Eighteen is not needed in the title; see below.

Reading a minibinder's interface with an acylneuraminate cytidylyltransferase

The surface this binder covers is built around a short, exposed β-strand. Beside it lie the face of a helix, a loop carrying aspartates and another loop rich in proline. It belongs to an acylneuraminate cytidylyltransferase from the Terrabacteria group, possibly just one domain of the protein. The 74-residue minibinder lays its first strand alongside the target's, while its helices reach the proline-rich loop.

Target sequence: MGKVVAIVQARMGSTRLPGKVMMDLEGRPVLHRVVTRTLRSTLLDEAVVATTTQQADGAIVEYCRHQGWPCFRGSEDDVLDRYYRAASDCGAEIVVRITSDCPLIDPEIIDMVVGKFLSSRDLDYASNTLPPRTFPRGLDVEVLSYAALERAWHDELFAPRKIWGRRIWPRDFVS

Starting binder: QRERKRLVIFRGPDGTIRAMILTDKEFREFIKLLERLQKSKDEESAVKALRKFLSRLGYFDFSDEDLRAMIRGQ

Computed backbone of the complex, before any changes:
Amino acid sequence: MGKVVAIVQARMGSTRLPGKVMMDLEGRPVLHRVVTRTLRSTLLDEAVVATTTQQADGAIVEYCRHQGWPCFRGSEDDVLDRYYRAASDCGAEIVVRITSDCPLIDPEIIDMVVGKFLSSRDLDYASNTLPPRTFPRGLDVEVLSYAALERAWHDELFAPRKIWGRRIWPRDFVS
Amino acid sequence: QRERKRLVIFRGPDGTIRAMILTDKEFREFIKLLERLQKSKDEESAVKALRKFLSRLGYFDFSDEDLRAMIRGQ
């Protein structure tokens, strides 16, 4: 089995609530809740926090250092590139995308989605976020192969910015 | 390069977890169908259409309540 890595995206920048990932939730930052709950998953080999090179995100880097969590810094604007570079850096063969705004992320749901991905041959992507959405927001889990991530990274037809899922989906969503 | 495949995971109103493996083409067709059916004022006709689509792809185990949930877009 290839290495299974959760990449937890986190940045201080937010149009609605700047710095929310580091805000206190029951005595720890929101990010702390996300990472520690993610790490309860039995099918993950590792979790890596992926943040940006922006100065404000230094707070996230310092917190990860203090906790002993791997942390990767990449592009502010190109979320796909940040995931691809983070996955490449840690040798991931299976990437699990977790966002840092879900402090109640459920490790049993992570294991369910990862388990279904691993049990099927030739899957590129699995998630509980594709239409029709039947899981509450905050339980979002997306799994993809490194190969699928790399194909999306090479695909010049989609914008490389915050629109993560478009780079993995069929090109005919353009219109 | 092989056609991309994705797993769509659905939790029904009764809590049952179901999944579908769809190619790029099948997923595009599925999304277009859902978008059309979500605009329909006749939900029972929409359920019937959705059942026909999923049955063609080999997915027979969805209840009418599952299909209604897909159409409502929870």

All structures here are computed, and every verdict on binding is a prediction from the modelled interface rather than a measurement. Each mutant is built on and compared with the template, the best design so far. Mutations are always in the binder, and every residue numbered above 100 belongs to the target.

Q: The binder's Arg4, in its opening loop, rests against the target's Asp124. What does R4P do?

A: Predicted affinity is essentially unchanged, and the template stays. Proline only grazes Asp124 and Arg151, which suggests that the arginine's contact contributes little.

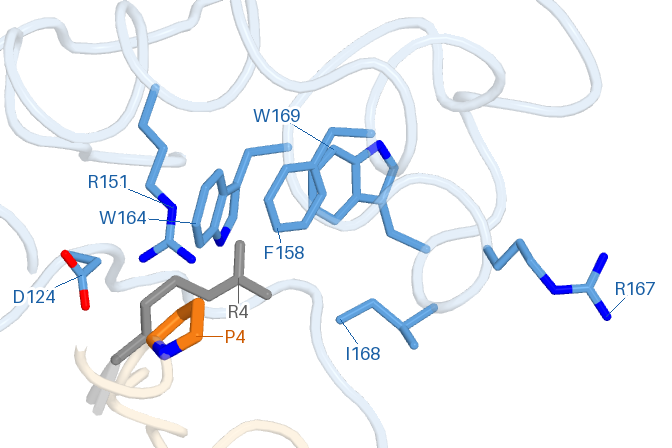
R4P near the target's Asp124 and Arg151, with the old side chain gray, the new one orange and target residues blue. In every panel, a dashed line is a polar contact in that particular model; the text goes by what most predictions agree on, which may be fewer bonds.

Q: Lys5, on the first strand, hydrogen-bonds through its backbone to the target's Asp124 and Tyr125. How does K5L fare?

A: Predicted affinity falls sharply, so the mutation is dropped. The model cannot place this binder with confidence. Leucine could make the same backbone bonds, so the loss may involve removing a positive charge near the acidic Asp122 and Asp124.

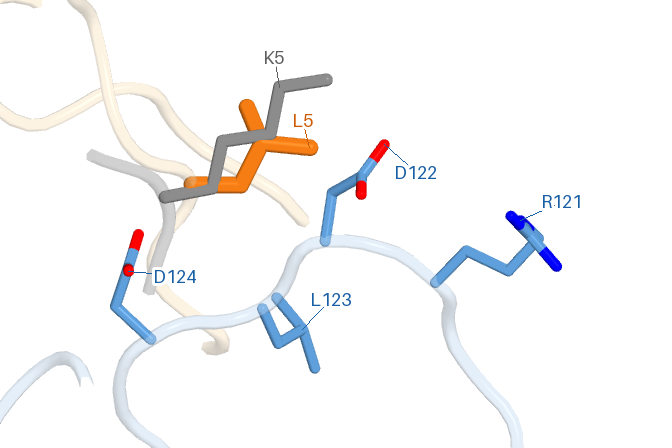
K5L overlaid on the template's pose, beside the target's Asp122, Leu123 and Asp124.

Q: Ile31, in the first helix, sits against the target's Pro131. What happens with I31A?

A: The modelled interface improves, and this mutant becomes the template. Alanine makes no lasting contact, but the binder's Phe27 now reaches Pro131, Arg4 meets Trp169, and the backbone of Arg2 hydrogen-bonds to Arg151. Removing bulk may let the binder settle differently.

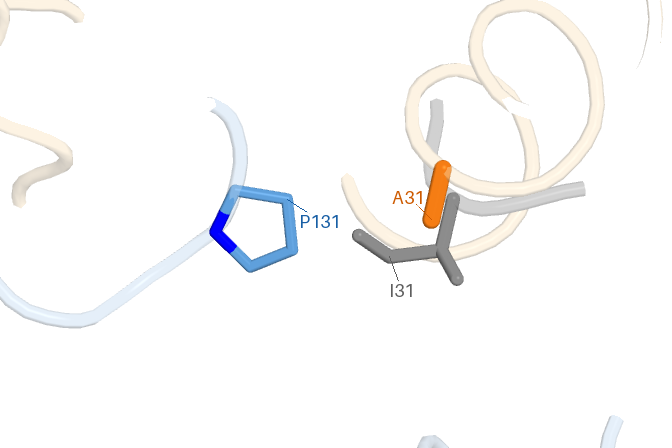
I31A and the target's Pro131.

Q: Phe10, on the first strand, lies against Pro132 and Thr134 in the target's proline-rich loop. What about F10M?

A: Predicted affinity rises, and Met10 is carried forward. It keeps the Pro132 contact but, in this model, loses Thr134. The contacts alone do not explain the gain, though a flexible side chain may fit the loop more easily than a rigid ring.

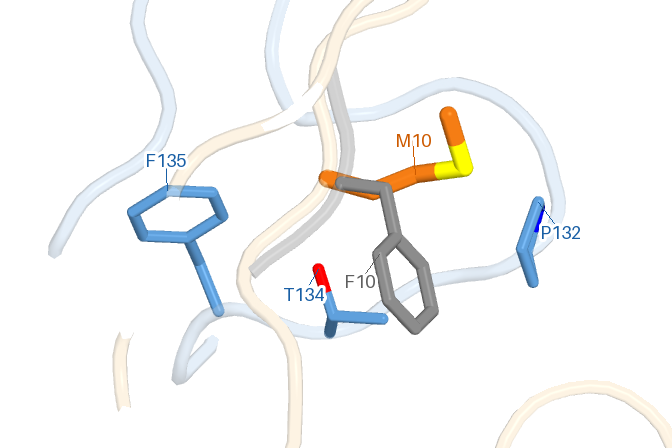
F10M beside the target's Pro132, Thr134 and Phe135.

Q: Arg4 now touches Asp124, Trp169 and the similarly charged Arg151, while Lys5 makes its backbone bonds. What do R4M and K5R do together?

A: The pair raises predicted affinity and joins the template. Met4 nestles against Asp124, Ala148 and Arg167. Arg5 keeps the strand pairing and adds a hydrogen bond to the backbone of Asp122, while the binder's Arg6 loses touch with Trp169. Relief of charge repulsion and the new bond are both plausible causes, but their shares cannot be separated.

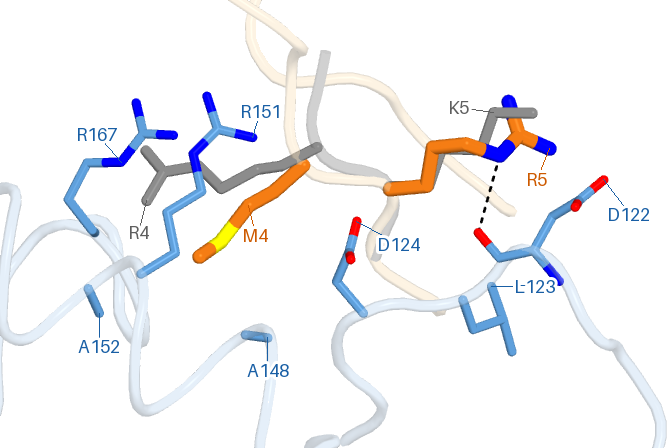
R4M and K5R among the target's Asp122, Asp124, Ala148, Arg151 and Arg167.

Q: Arg5 leans on the target's Asp122 and bonds to its backbone, besides pairing with Asp124 and Tyr125. What follows from R5Y?

A: The modelled interface deteriorates badly, and arginine stays. Tyrosine preserves the backbone bonds but lets go of Asp122, even as the binder's Arg2 picks up a bond there. Taken with the leucine result, this suggests that the acidic loop prefers a long, positive side chain at position 5.

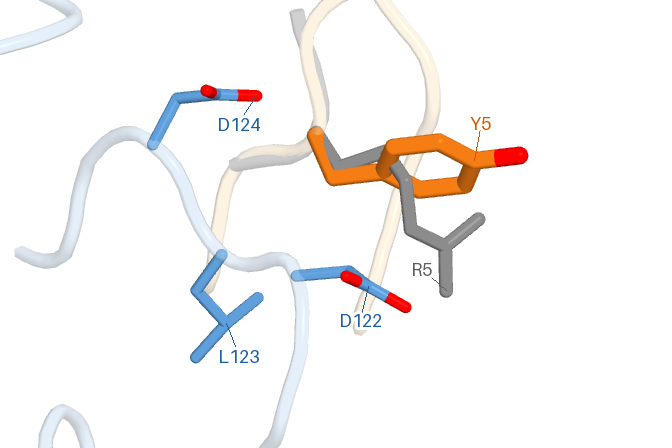
R5Y next to the target's Asp122, Leu123 and Asp124.

Q: Arg2, in the opening loop, forms a salt bridge with Asp124 and a backbone bond to Arg151, whose charge it shares. Met4 touches Asp124, Ala148 and Arg167. How do R2Y and M4R perform?

A: There is a large fall in predicted affinity, and neither is kept. Tyr2 hydrogen-bonds to Asp124 and Arg151, and Arg4 lies against Asp124, Trp169 and Phe173. Losing the salt bridge from position 2 could be costly, but so could giving up methionine.

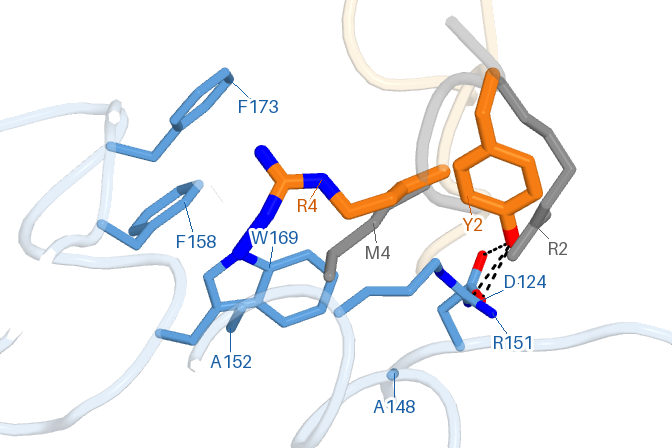
R2Y and M4R near the target's Asp124, Arg151, Trp169 and Phe173.

Q: Ile9 pairs its backbone with the target's Ser127 and tucks in among Met112, Val113, Lys116, Asn128 and Phe135. What is the effect of I9K?

A: Predicted affinity falls steeply, and Ile9 remains. No reliable binding arrangement emerges. Lysine would push a charge into a largely hydrophobic pocket, next to the positive Lys116, which is the likely problem.

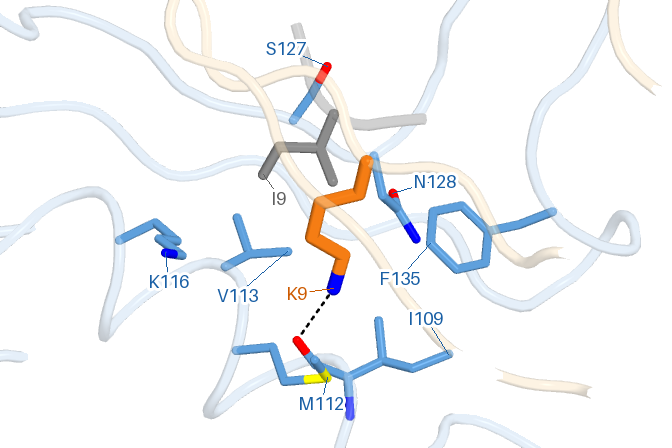
I9K with the target's Met112, Val113, Lys116 and Phe135.

Q: Arg11, on the first strand, bonds through its backbone to Thr134 and rests on Phe135. Phe27, in the first helix, touches Leu130, Pro131 and Pro170. What comes of R11P with F27Y?

A: The modelled interface deteriorates severely, and both are discarded. The binder's position becomes uncertain. Proline has no backbone NH and often disrupts strands, while tyrosine brings a hydroxyl to a nonpolar patch, so either could be responsible.

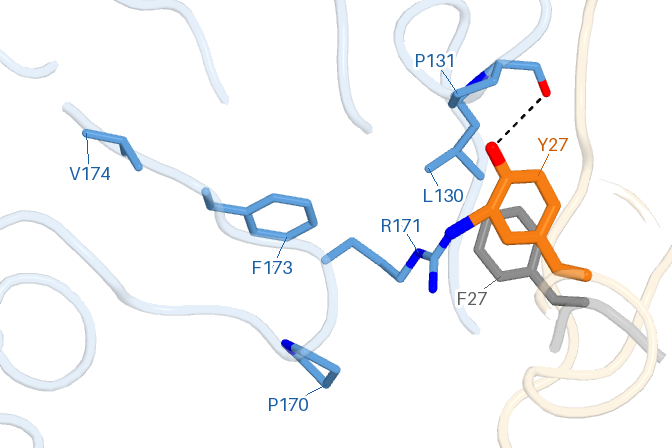
F27Y, from the mutant that also carries R11P, near the target's Leu130, Pro131 and Pro170.

Q: Leu7 pairs with the target's Tyr125 and Ser127, its side chain lying against Lys116, Leu123 and Ala126. What does L7M change?

A: Predicted affinity rises, making this the new template. Methionine has exactly the same partners, so the contacts offer no explanation. Its unbranched chain may simply fit better between the target's helix and strand.

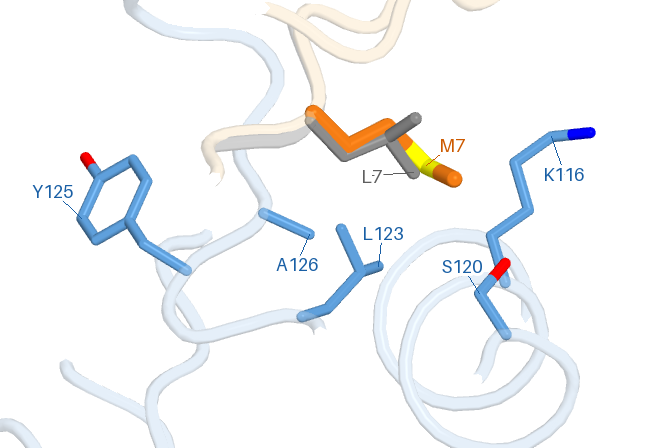
L7M among the target's Lys116, Leu123 and Ala126.

Q: Arg5 still bonds to the backbone of Asp122, and Ile17, on the second strand, touches Met112 and Phe135. What if R5Y is combined with I17M?

A: This mutant falls far below the template in predicted affinity and is set aside. Met17 keeps isoleucine's partners, while Tyr5 again loses the Asp122 bond. R5Y was damaging alone, so it is the likelier cause.

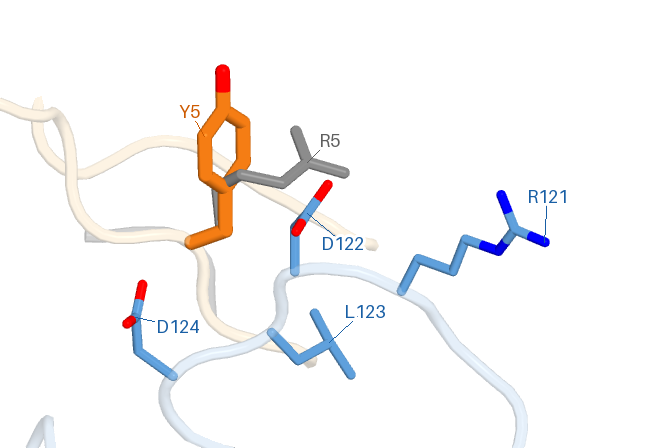
R5Y, from the mutant that also carries I17M, beside the target's Asp122 and Asp124.

Q: Leu34, in the first helix, covers the target's Pro131 and Pro132. How does L34F compare?

A: The modelled interface holds level, and leucine stays. Phenylalanine covers the same prolines; elsewhere, the binder's Ile17 gains Lys116 and Met4 loses a contact with Arg151. Either hydrophobic side chain seems adequate here.

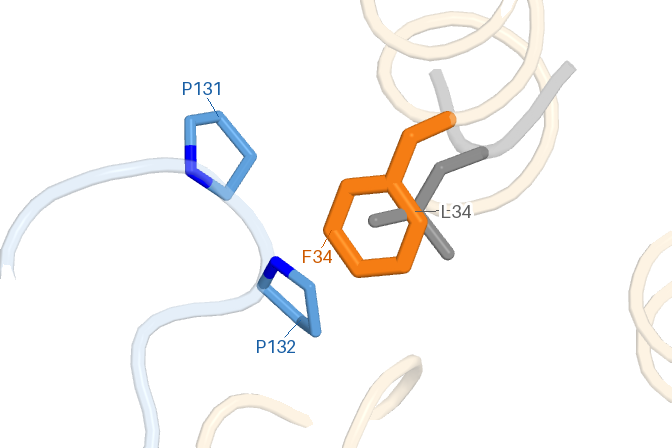
L34F at the target's Pro131 and Pro132.

Q: Ile21, on the second strand, touches the target's Leu123. What results from I21A?

A: Predicted affinity hardly moves, so the template is retained. Alanine only brushes Leu123, and the binder's Ile9 loses its contact with Phe135. The packing at position 21 appears dispensable.

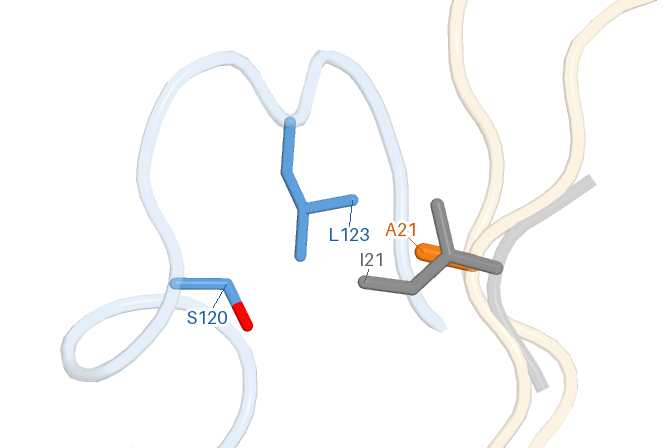
I21A near the target's Ser120 and Leu123.

Q: Neither Ala31 in the first helix nor Gly73 in the tail has a lasting target contact. What do A31V and G73A bring?

A: Together they improve the modelled interface, and both are adopted. Val31 lightly touches Pro131, Ala73 skims Pro132 and Arg133, and the binder's Arg6 gains a salt bridge with Asp172. Valine may offer some contact without isoleucine's bulk, but neither mutation can be credited alone.

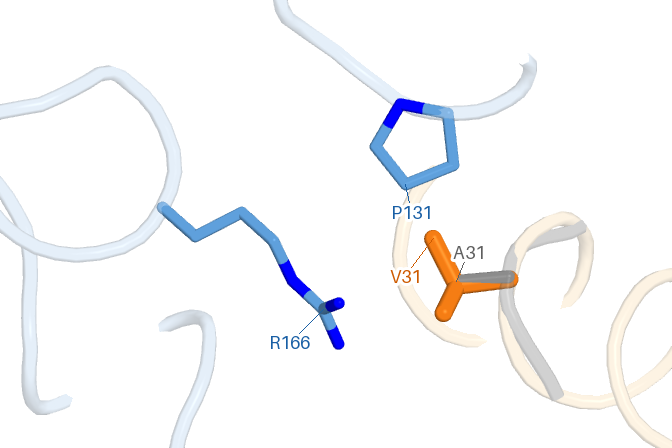
A31V, from the mutant that also carries G73A, near the target's Pro131 and Arg166.

Q: Ala19, on the second strand, just reaches the target's Lys116. What does A19D do?

A: Predicted affinity stays about the same, and alanine is kept. Aspartate forms a salt bridge with Lys116 and the binder's Phe27 reaches Ile168, but the Arg6–Asp172 bridge disappears. Exposed charge pairs often add little, because water already satisfies both partners.

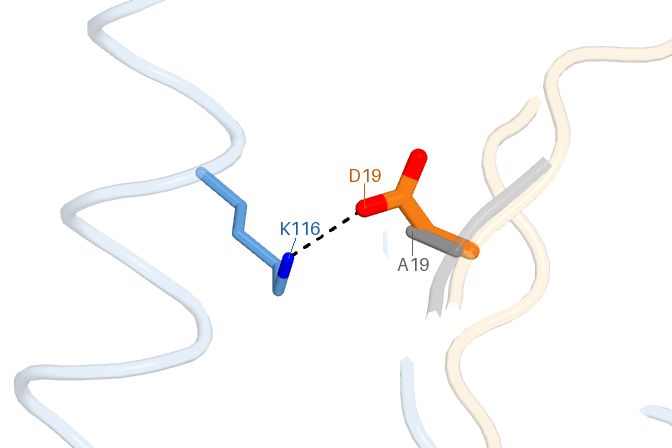
A19D and the target's Lys116.

Q: Gln1, at the binder's very tip, grazes the target's Arg151. How about Q1H?

A: No real change in predicted affinity follows, and Gln1 remains. Histidine finds no steady partner. The Arg6–Asp172 bridge and a contact between Met10 and Thr134 are absent, suggesting that neither is essential.

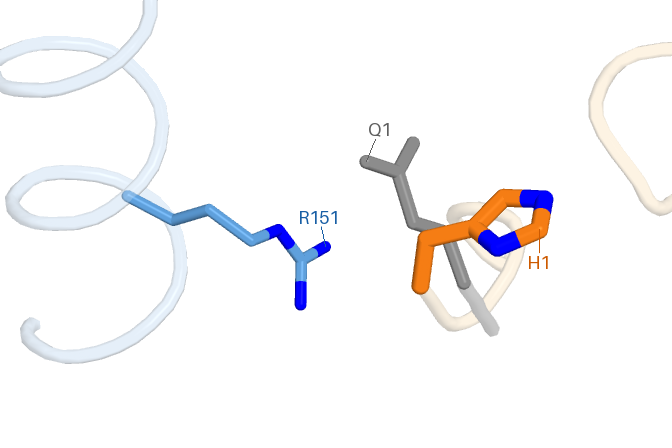
Q1H near the target's Arg151.

Q: Arg11 lies on the target's Phe135 and makes its backbone bond to Thr134. What happens with R11W?

A: The modelled interface is about as good as before, so the template stands. Tryptophan keeps the backbone bond and spreads over Thr134, Phe135 and Pro136, while Arg6 loses its bridge. The wider contact brings no net gain, so side-chain identity may matter little here.

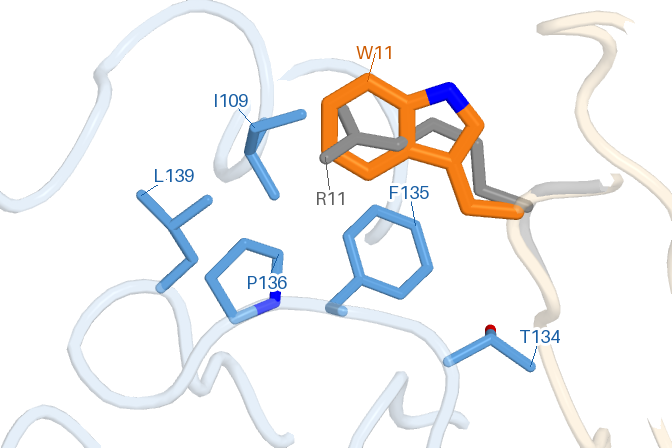
R11W beside the target's Thr134, Phe135 and Pro136.

Q: Gln1 grazes Arg151, and Glu44, in the second helix, has no steady target contact. What does Q1H do alongside E44A?

A: Predicted affinity holds steady, and neither is adopted. His1 skims Arg151 and Ala44 stays out of contact. Met4 picks up Ile168 and the Arg6 bridge is again missing. Both mutated positions seem peripheral.

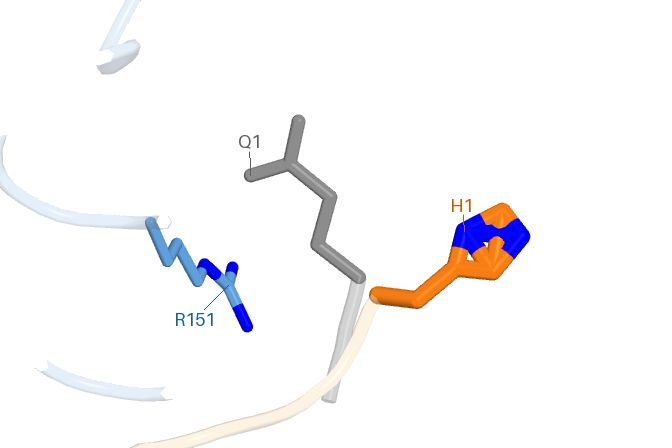
Q1H, from the mutant that also carries E44A, near the target's Arg151.

The best design overall is the template that emerged from A31V and G73A. Relative to the start it carries R4M, K5R, L7M, F10M, I31V and G73A. Its predicted affinity is far higher, and its interface is modelled with confidence.

Final binder: QREMRRMVIMRGPDGTIRAMILTDKEFREFVKLLERLQKSKDEESAVKALRKFLSRLGYFDFSDEDLRAMIRAQ

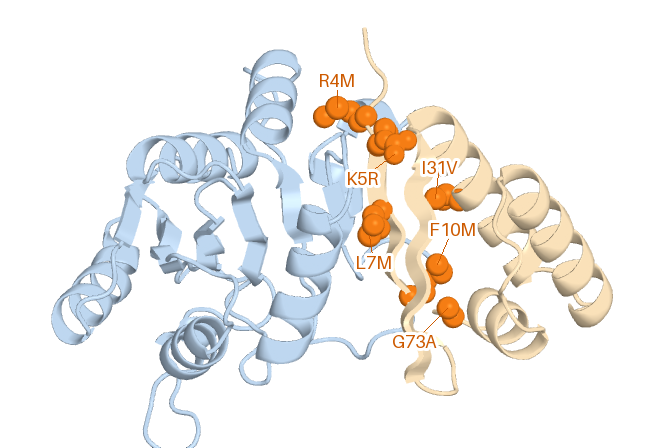
The final complex, with the target pale blue, the binder pale orange and side chains that differ from the start shown as orange spheres.

So what does this target want? The predictions favor a binder strand whose positions 5, 7 and 9 pair with the target's backbone from Asp124 to Ser127. Position 5 does best with a positive side chain, arginine or lysine, facing the acidic loop. Position 7 prefers methionine to leucine, and position 9 suits a hydrophobic residue such as isoleucine in the pocket by Met112, Val113 and Phe135. Arg2 and Met4 are favored near Asp124, although the evidence comes from paired mutations.

Over the proline-rich loop, the models favor nonpolar side chains: methionine at 10, leucine or phenylalanine at 34, and something smaller than isoleucine at 31. They argue against leucine or tyrosine at 5, lysine at 9, and the combinations R2Y with M4R and R11P with F27Y. Extra contacts at the margins, whether a salt bridge at 19 or a larger ring at 11, bring no predicted benefit by themselves.